How does a small protein get a grip on a row of helices where greasy side chains lie right beside charged ones? It has to cover the hydrocarbon, match its shape, and still leave every polar group with water or a partner. That is the problem posed by our target, a bacterial four helix bundle protein, and we approach it through ranked variants of a 78-residue minibinder. All the interfaces are modelled, and their effects on binding are predicted, not measured.

Here is the target: MGRTLPTFTGIIDSEIESWSKYKRGLRKEDQEIFDDLFRAARIHLAENFYAMRTIPFESIVISMLIEQRKLIKKLQEQIERSNSIEILT

And here is the starting binder: SKPFRDMSPAERKRKVTRATARHPESAPTVIGTYLMADYLLRYGAGAPIARGLAAALEDGLDEYFDLLAQLDAIAAVQ

Here is the predicted structure of the unmutated complex.
Amino acid sequence: MGRTLPTFTGIIDSEIESWSKYKRGLRKEDQEIFDDLFRAARIHLAENFYAMRTIPFESIVISMLIEQRKLIKKLQEQIERSNSIEILT
Amino acid sequence: SKPFRDMSPAERKRKVTRATARHPESAPTVIGTYLMADYLLRYGAGAPIARGLAAALEDGLDEYFDLLAQLDAIAAVQ
């Protein structure tokens, strides 16, 4: 007889709750950003579940790195478009 | 210049605040990764994995700031 395995959504919720004192110390607008921080993990829910890390926080942070990398790529593309427009003028 | 990891806490906060005010569409990711790197360094107890993840997040912030500076330079010429 084993215990029921937690869902990864439940793991995310528990992780957020474990940070409640830290979050309450943030400014209101930063509290909303803090809640969005874990959106990366929800976007990559299946990947986090399949990773099955002993410390789930590790894969949650990897999800944040992925979203950061996507932002960087978007900026790189914006710069390339701006340079292309400059060339045509 | 100065790498984000070499900035004081006040300098880091000011850098992030200025960047996200100028580019609000980036704010959730930039502020979020800034807060997570700060947490990992404060509460990760020096564990190698926590230091590695924090360093990766901070390197991404430096890359982001460098790209913003490039974008601003382009806008200033035009």

Each mutant is made from the best design so far, which we call the template, and is compared with it.

We begin with D38E and L53K. In the binder, Asp38 on helix 2 grazes the target's Tyr22, while Leu53 on helix 3 rests against the target's Val61. This mutant is expected to be a weaker binder. It has no reliable modelled placement, but a charged lysine facing a valine is a plausible liability.

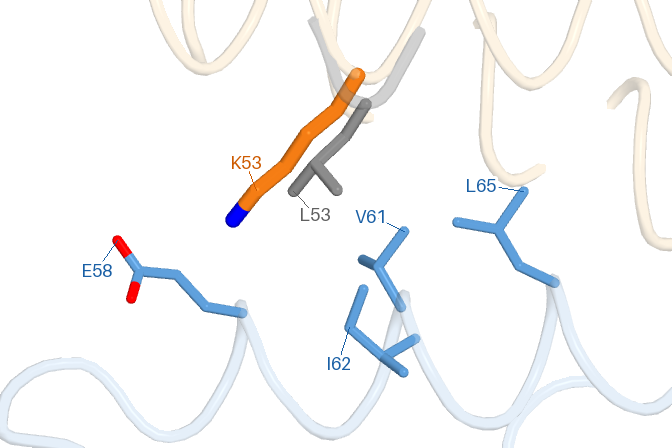
L53K, overlaid on the template's pose, with the old side chain gray, the new one orange, and target residues Glu58, Val61, Ile62 and Leu65 blue. Each close-up shows one of several predicted models, with close polar atoms joined by dashes; the discussion ignores those that don't recur across predictions.

Now take L53V with Q78N. The same leucine over target Val61 is replaced, along with the binder's terminal glutamine, which brushes target Glu86. The pair is predicted to diminish binding. The geometry is again uncertain. Valine keeps the hydrocarbon but has less reach, so position 53 may need both, although neither change there comes alone.

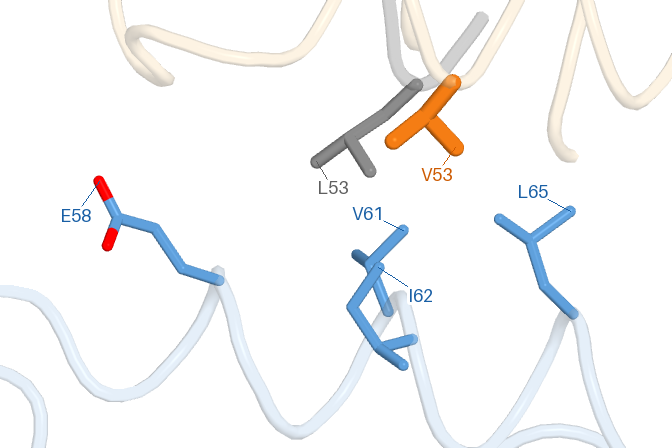
L53V beside target residues Glu58, Val61, Ile62 and Leu65.

L61D and L71F both fall on the binder's helix 3, where Leu61 lightly touches target Gln68 and Leu71 leans on target Ile79. We expect a weaker binder from this combination. With no dependable structure, we cannot tell whether the added charge or the larger ring is responsible.

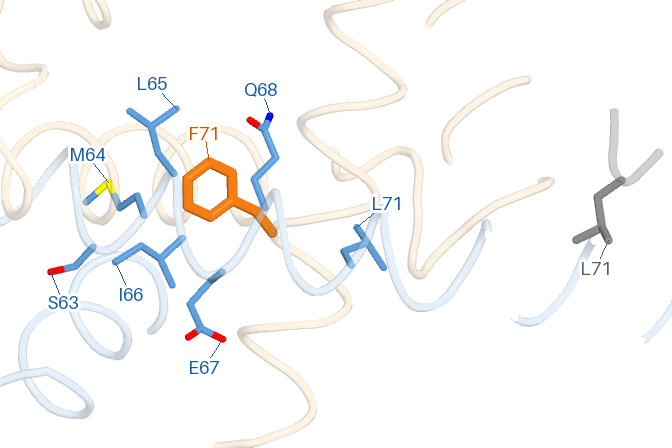
The binder's L71F, overlaid on the template's pose, with target residues including Met64, Leu65, Gln68 and Leu71.

Next come T17D on helix 1 and A50F on helix 3. Neither original residue holds a consistent contact with the target. Together, the changes are predicted to boost binding, and this mutant becomes the template. Asp17 forms a salt bridge with Arg27 in a target loop, while Phe50 lies against target Phe57 and Glu58. Elsewhere, binder Thr29 gains a backbone hydrogen bond with target Gln68. Two idle positions seem to have found complementary partners, though we cannot divide the credit.

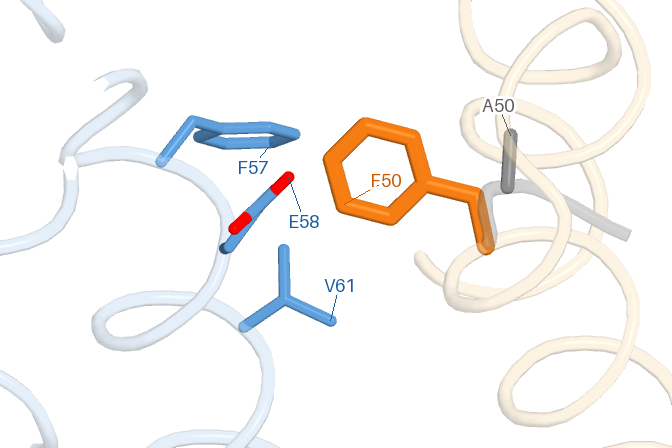
A50F with target residues Phe57, Glu58 and Val61.

What about L35A alone? In the template, this helix 2 leucine nestles among target Leu26, Asp30 and Phe34. The change is predicted to diminish binding sharply. No convincing complex emerges, but a lone methyl group presumably cannot fill the space that leucine occupies.

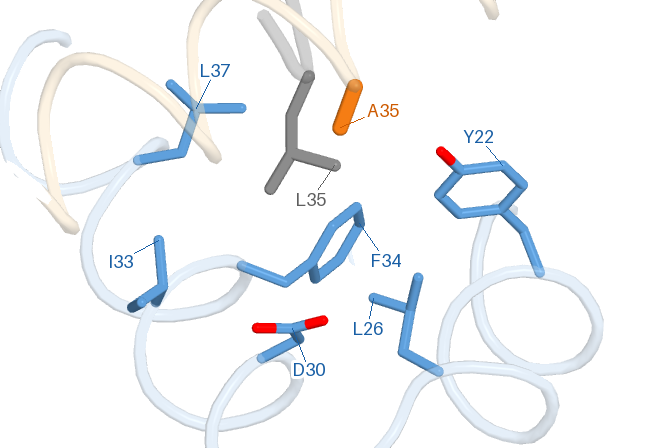
L35A amid target residues including Leu26, Asp30, Phe34 and Leu37.

F50K and Q70E put two charges on helix 3. The binder's Phe50 covers target Phe57 and Glu58, and its Gln70 just reaches target Ile79. The result is expected to be a much weaker binder. Glu70 does settle against Ile79, but Lys50 finds no lasting contact, even with the target's Glu58 nearby. The likely lesson is that a possible charge pair is a poor trade for an aromatic ring already in place.

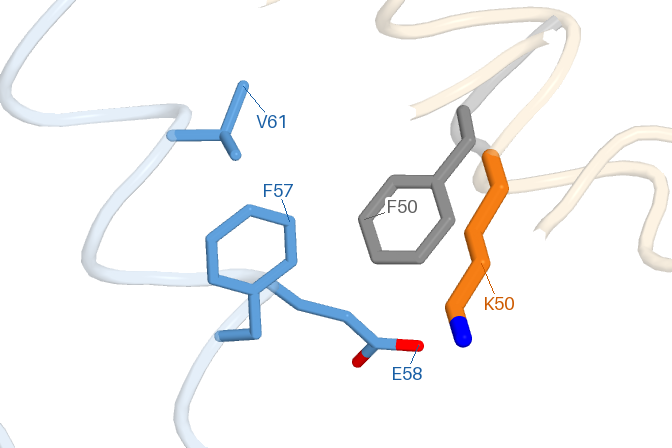
F50K with target residues Phe57, Glu58 and Val61.

With E63W, we replace a helix 3 glutamate that makes a salt bridge to target Arg69 and touches target Ile72. Here the prediction is a far weaker binder, with no trustworthy placement. Tryptophan cannot balance arginine's charge, and its bulk may be hard to house as well.

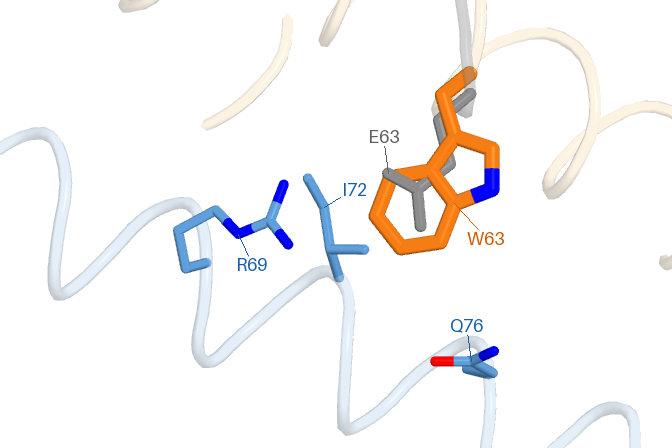
E63W near target residues Arg69, Ile72 and Gln76.

L71I moves a branch in the binder's Leu71, which in this template only skims target Leu75, Gln78 and Ile79. This is predicted to diminish binding greatly. The mutant cannot be positioned with confidence, and those faint contacts do not explain so large an effect.

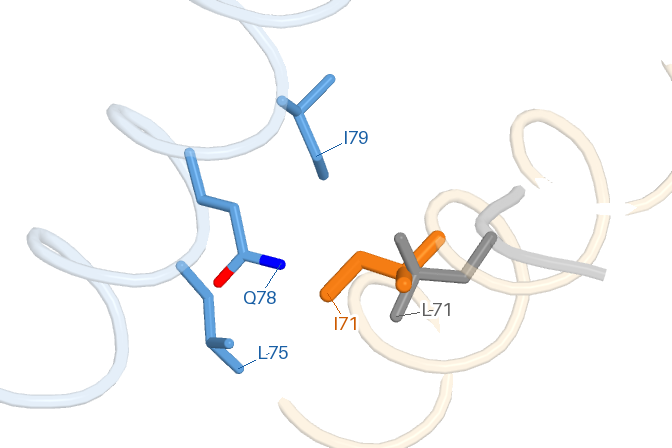
L71I alongside target residues Leu75, Gln78 and Ile79.

Consider I31T with Y64V. On helix 2, Ile31 sits against target Asp30 and Ile33, and on helix 3, Tyr64 sits against target Ile72 and Leu75. This mutant is expected to be a much stronger binder, and we carry both changes into the template. Thr31 keeps both neighbours, while Val64 keeps only Ile72. Helix 2 also gains contacts: its Pro28 makes a backbone hydrogen bond with target Gln68, and its Thr29 and Met36 reach target Ile72 and Leu65, respectively. Threonine, with a hydroxyl and a methyl, may suit a spot between an acid and a hydrocarbon. Alternatively, removing the tyrosine ring may let the helices settle together.

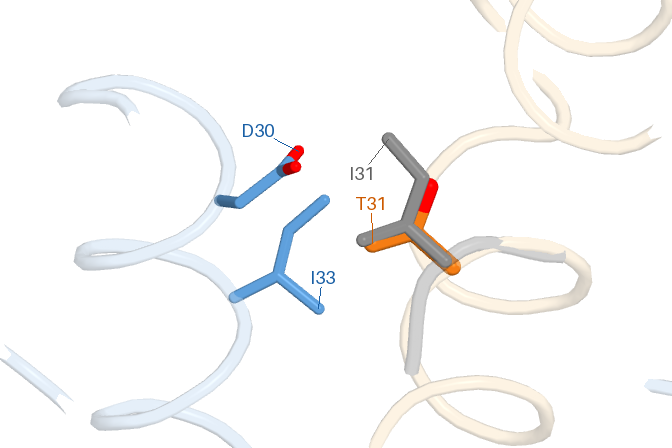
I31T with target residues Asp30 and Ile33.

A27F puts a ring on helix 2 where alanine makes glancing contact with target Ile33. The change is predicted to diminish binding. Phe27 does meet target Glu29 and Ile33, but the binder loses the Pro28 hydrogen bond, the contact of Thr31 with target Asp30, and that of Leu35 with target Phe34. The ring probably makes room for itself by shifting its neighbours.

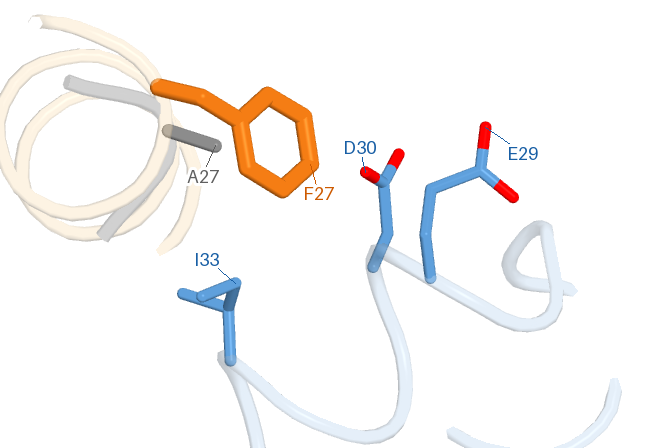
A27F beside target residues Glu29, Asp30 and Ile33.

Further along helix 2 we have D38F and Y43R. Asp38 now hydrogen bonds to target Tyr22, and Tyr43 lies against target Trp19 and Tyr22. A weaker binder is expected. Phe38 still touches Tyr22 but cannot make that hydrogen bond, while Arg43 turns to target Phe57 and forms a salt bridge with target Glu15. Binder Tyr39 also lets go of Tyr22. Apparently the new charge pair does not repay the disturbance to this aromatic patch.

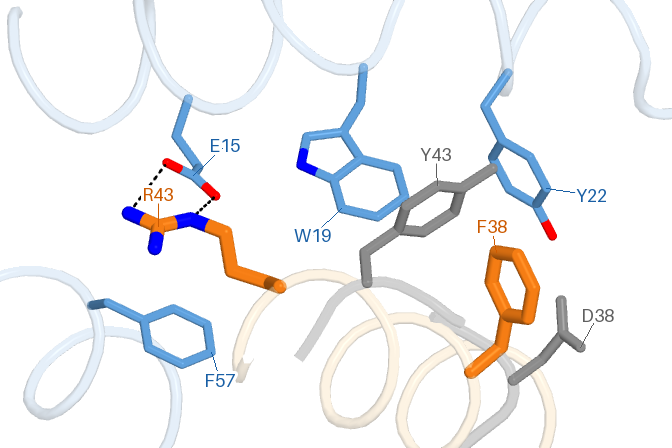
Y43R and D38F with target residues Glu15, Trp19, Tyr22 and Phe57.

Y43L and L67M replace that same tyrosine and a helix 3 leucine that spans target Leu75, Gln76 and Ile79. These changes are predicted to diminish binding severely. Leu43 touches target Trp19 and Phe57 but not Tyr22, and Met67 gives up Leu75. Once more, binder Tyr39 loses target Tyr22. Both replacements are hydrophobic, which suggests that shape matters at one or both positions.

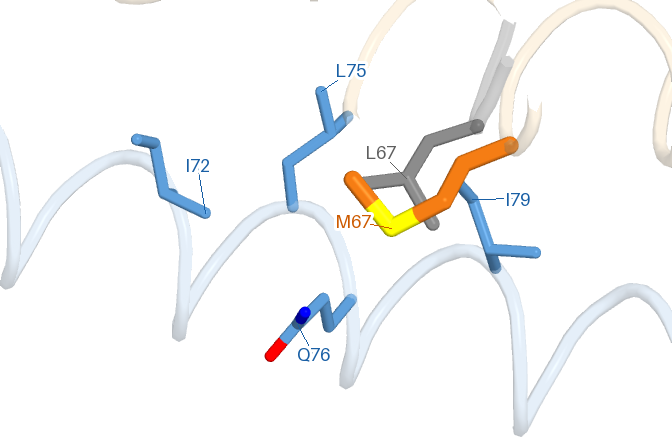
L67M among target residues Ile72, Leu75, Gln76 and Ile79.

Now pair A27Y with Y43I. Recall that Ala27 grazes target Ile33 and Tyr43 contacts target Trp19 and Tyr22. We expect a far weaker binder. Tyr27 makes hydrogen bonds to target Glu29 and Asp30, and Ile43 meets target Trp19 and Phe57. Yet the binder's Pro28 loses its hydrogen bond, and its Tyr39 parts from target Tyr22. These losses echo the other mutants at positions 27 and 43, so both changes may contribute.

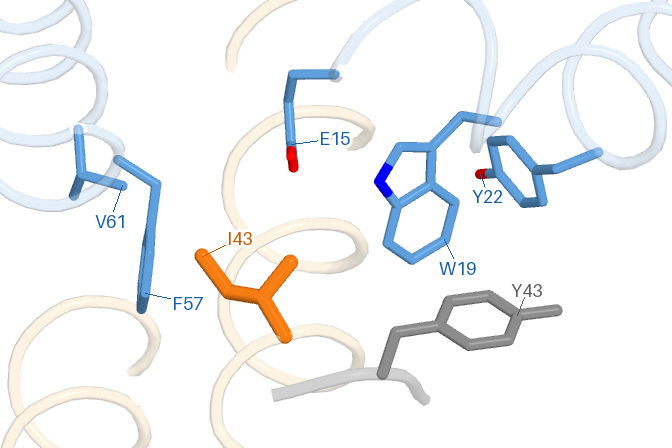
Y43I with target residues Glu15, Trp19, Tyr22, Phe57 and Val61.

Back on helix 3, L57A and L67F shrink one leucine and enlarge another. Leu57 rests on target Leu65, and Leu67 on target Leu75, Gln76 and Ile79. The combination is predicted to diminish binding. Ala57 hardly reaches Leu65, and Phe67, like methionine, misses Leu75. Thinner hydrophobic coverage at either site could account for it.

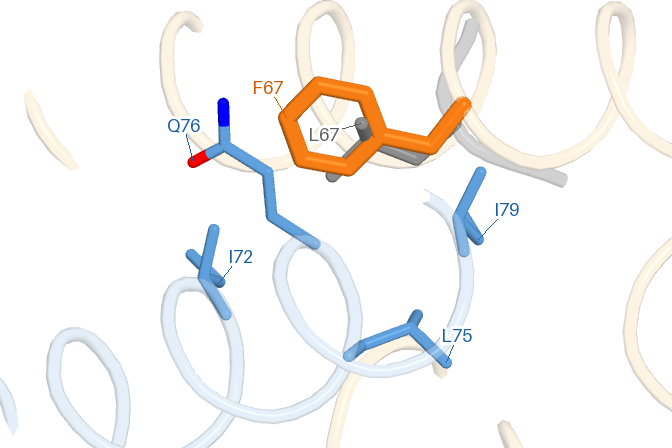
L67F among target residues Ile72, Leu75, Gln76 and Ile79.

L57F changes only the leucine resting on target Leu65. This mutant is expected to be a stronger binder, and it takes over as the template. The binder's new Phe57 spreads across target Val61, Met64, Leu65 and Gln68. Nearby, binder Leu53 gains target Ile62 and binder Ala56 gains target Leu65, though helix 2 sheds a few contacts. This time we can credit a single change, and the likely reason is that a broad ring covers more of this largely nonpolar helix face.

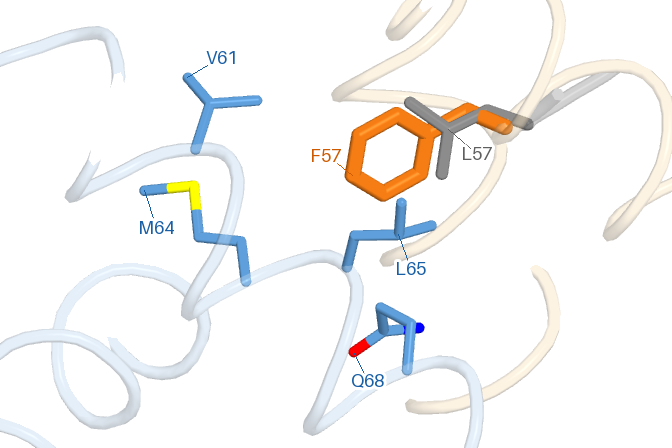
L57F with target residues Val61, Met64, Leu65 and Gln68.

We turn to G32S with F50V. Gly32, on helix 2, lies just within reach of target Ile33, Leu37 and Gln68, while Phe50 covers target Phe57 and Glu58. The pair is predicted to diminish binding steeply. Ser32 hydrogen bonds to Gln68, but binder Pro28 loses its own bond to that residue, and Val50 holds no stable contact. Crowding at one position and lost reach at the other are both reasonable suspects.

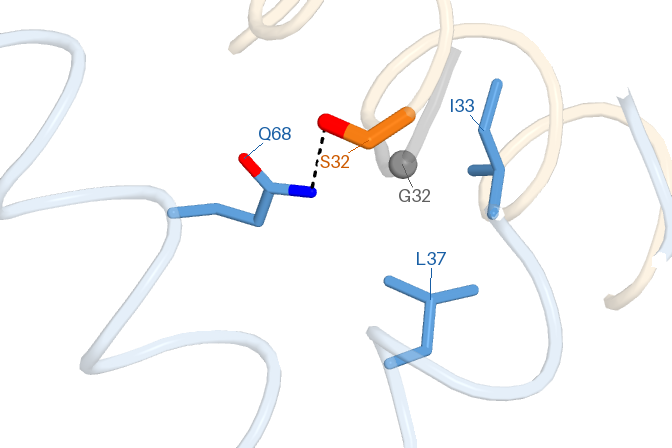
G32S near target residues Ile33, Leu37 and Gln68.

G32A and D38N add a methyl at that glycine and neutralize the aspartate that bonds to target Tyr22. The expectation is a much weaker binder. Ala32 touches target Leu37, Asn38 has no consistent partner, and the binder's Pro28, Thr29 and Thr33 all lose their hydrogen bonds to target Gln68. Taken with serine, this suggests that even a small side chain at position 32 props the helices apart, although losing the aspartate may matter too.

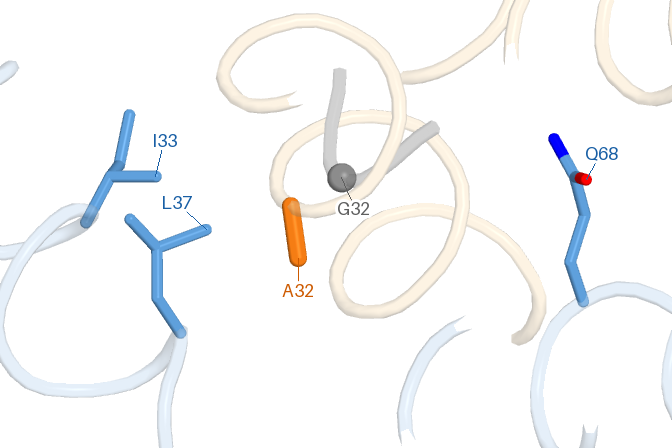
G32A near target residues Ile33, Leu37 and Gln68.

T31W replaces the threonine lying against target Asp30 and Ile33. On its own, it is predicted to diminish binding by a wide margin. Trp31 keeps both neighbours and adds target Arg27, so the contacts alone do not explain the result. Perhaps a large ring keeps water from this charged edge without offering enough in return.

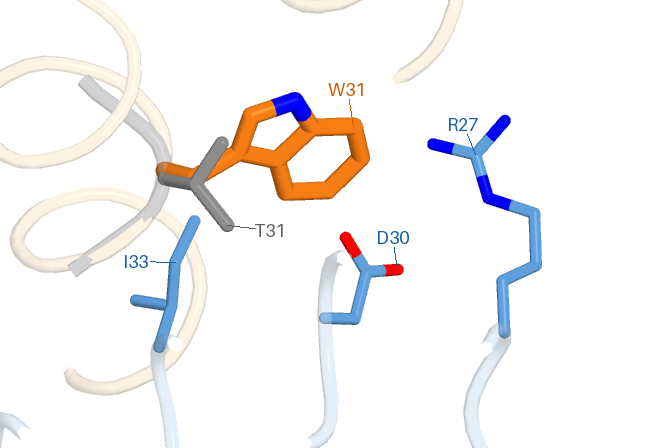
T31W with target residues Arg27, Asp30 and Ile33.

F57I puts a branched chain in place of the binder ring that spans target Val61, Met64, Leu65 and Gln68. This mutant is expected to be a weaker binder. Ile57 merely brushes Val61 and Leu65, and binder Ala56 loses Leu65 too. As with alanine and leucine, a smaller hydrocarbon seems unable to cover what phenylalanine does.

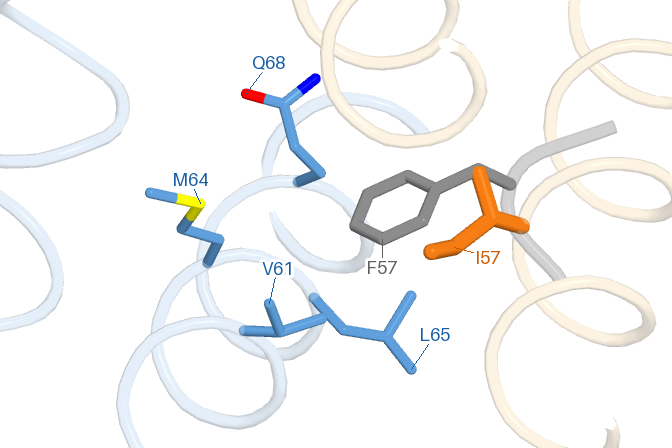
F57I with target residues Val61, Met64, Leu65 and Gln68.

So the best design is the template carrying T17D, I31T, A50F, L57F and Y64V. Its interface is modelled with confidence, and it is expected to be a much stronger binder than the start.

Here is its sequence: SKPFRDMSPAERKRKVDRATARHPESAPTVTGTYLMADYLLRYGAGAPIFRGLAAAFEDGLDEVFDLLAQLDAIAAVQ

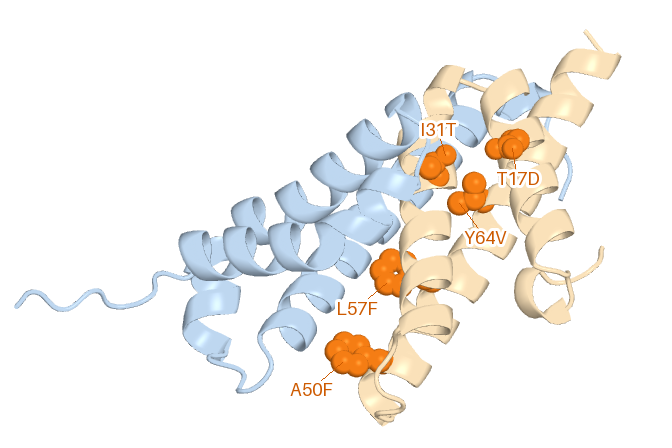
The whole final complex, with the target pale blue, the binder pale orange, and side chains that differ from the start as orange spheres.

What, then, does this target want? Along the binder's helix 3, the predictions favor phenylalanine at 50 and 57, covering the target from its Phe57 to its Gln68, with leucines at 53, 67 and 71. On helix 2, they favor Leu35 and Met36 against the hydrophobic surface, and Tyr39 and Tyr43 at the patch formed by target Trp19 and Tyr22. They also favor acids where a partner is waiting: Asp17 for target Arg27, Glu63 for target Arg69, and Asp38 for target Tyr22. Elsewhere they favor compact residues, namely Ala27, Gly32, and the pair Thr31 and Val64, which probably leave helix 2 free to hydrogen bond with target Gln68.

Many of these preferences rest on paired changes, so hold them loosely. Still, the predictions argue against lysine at binder positions 50 and 53, against shortening the hydrophobic anchors, and against adding bulk at 27, 31 or 32, even when that bulk brings new contacts of its own.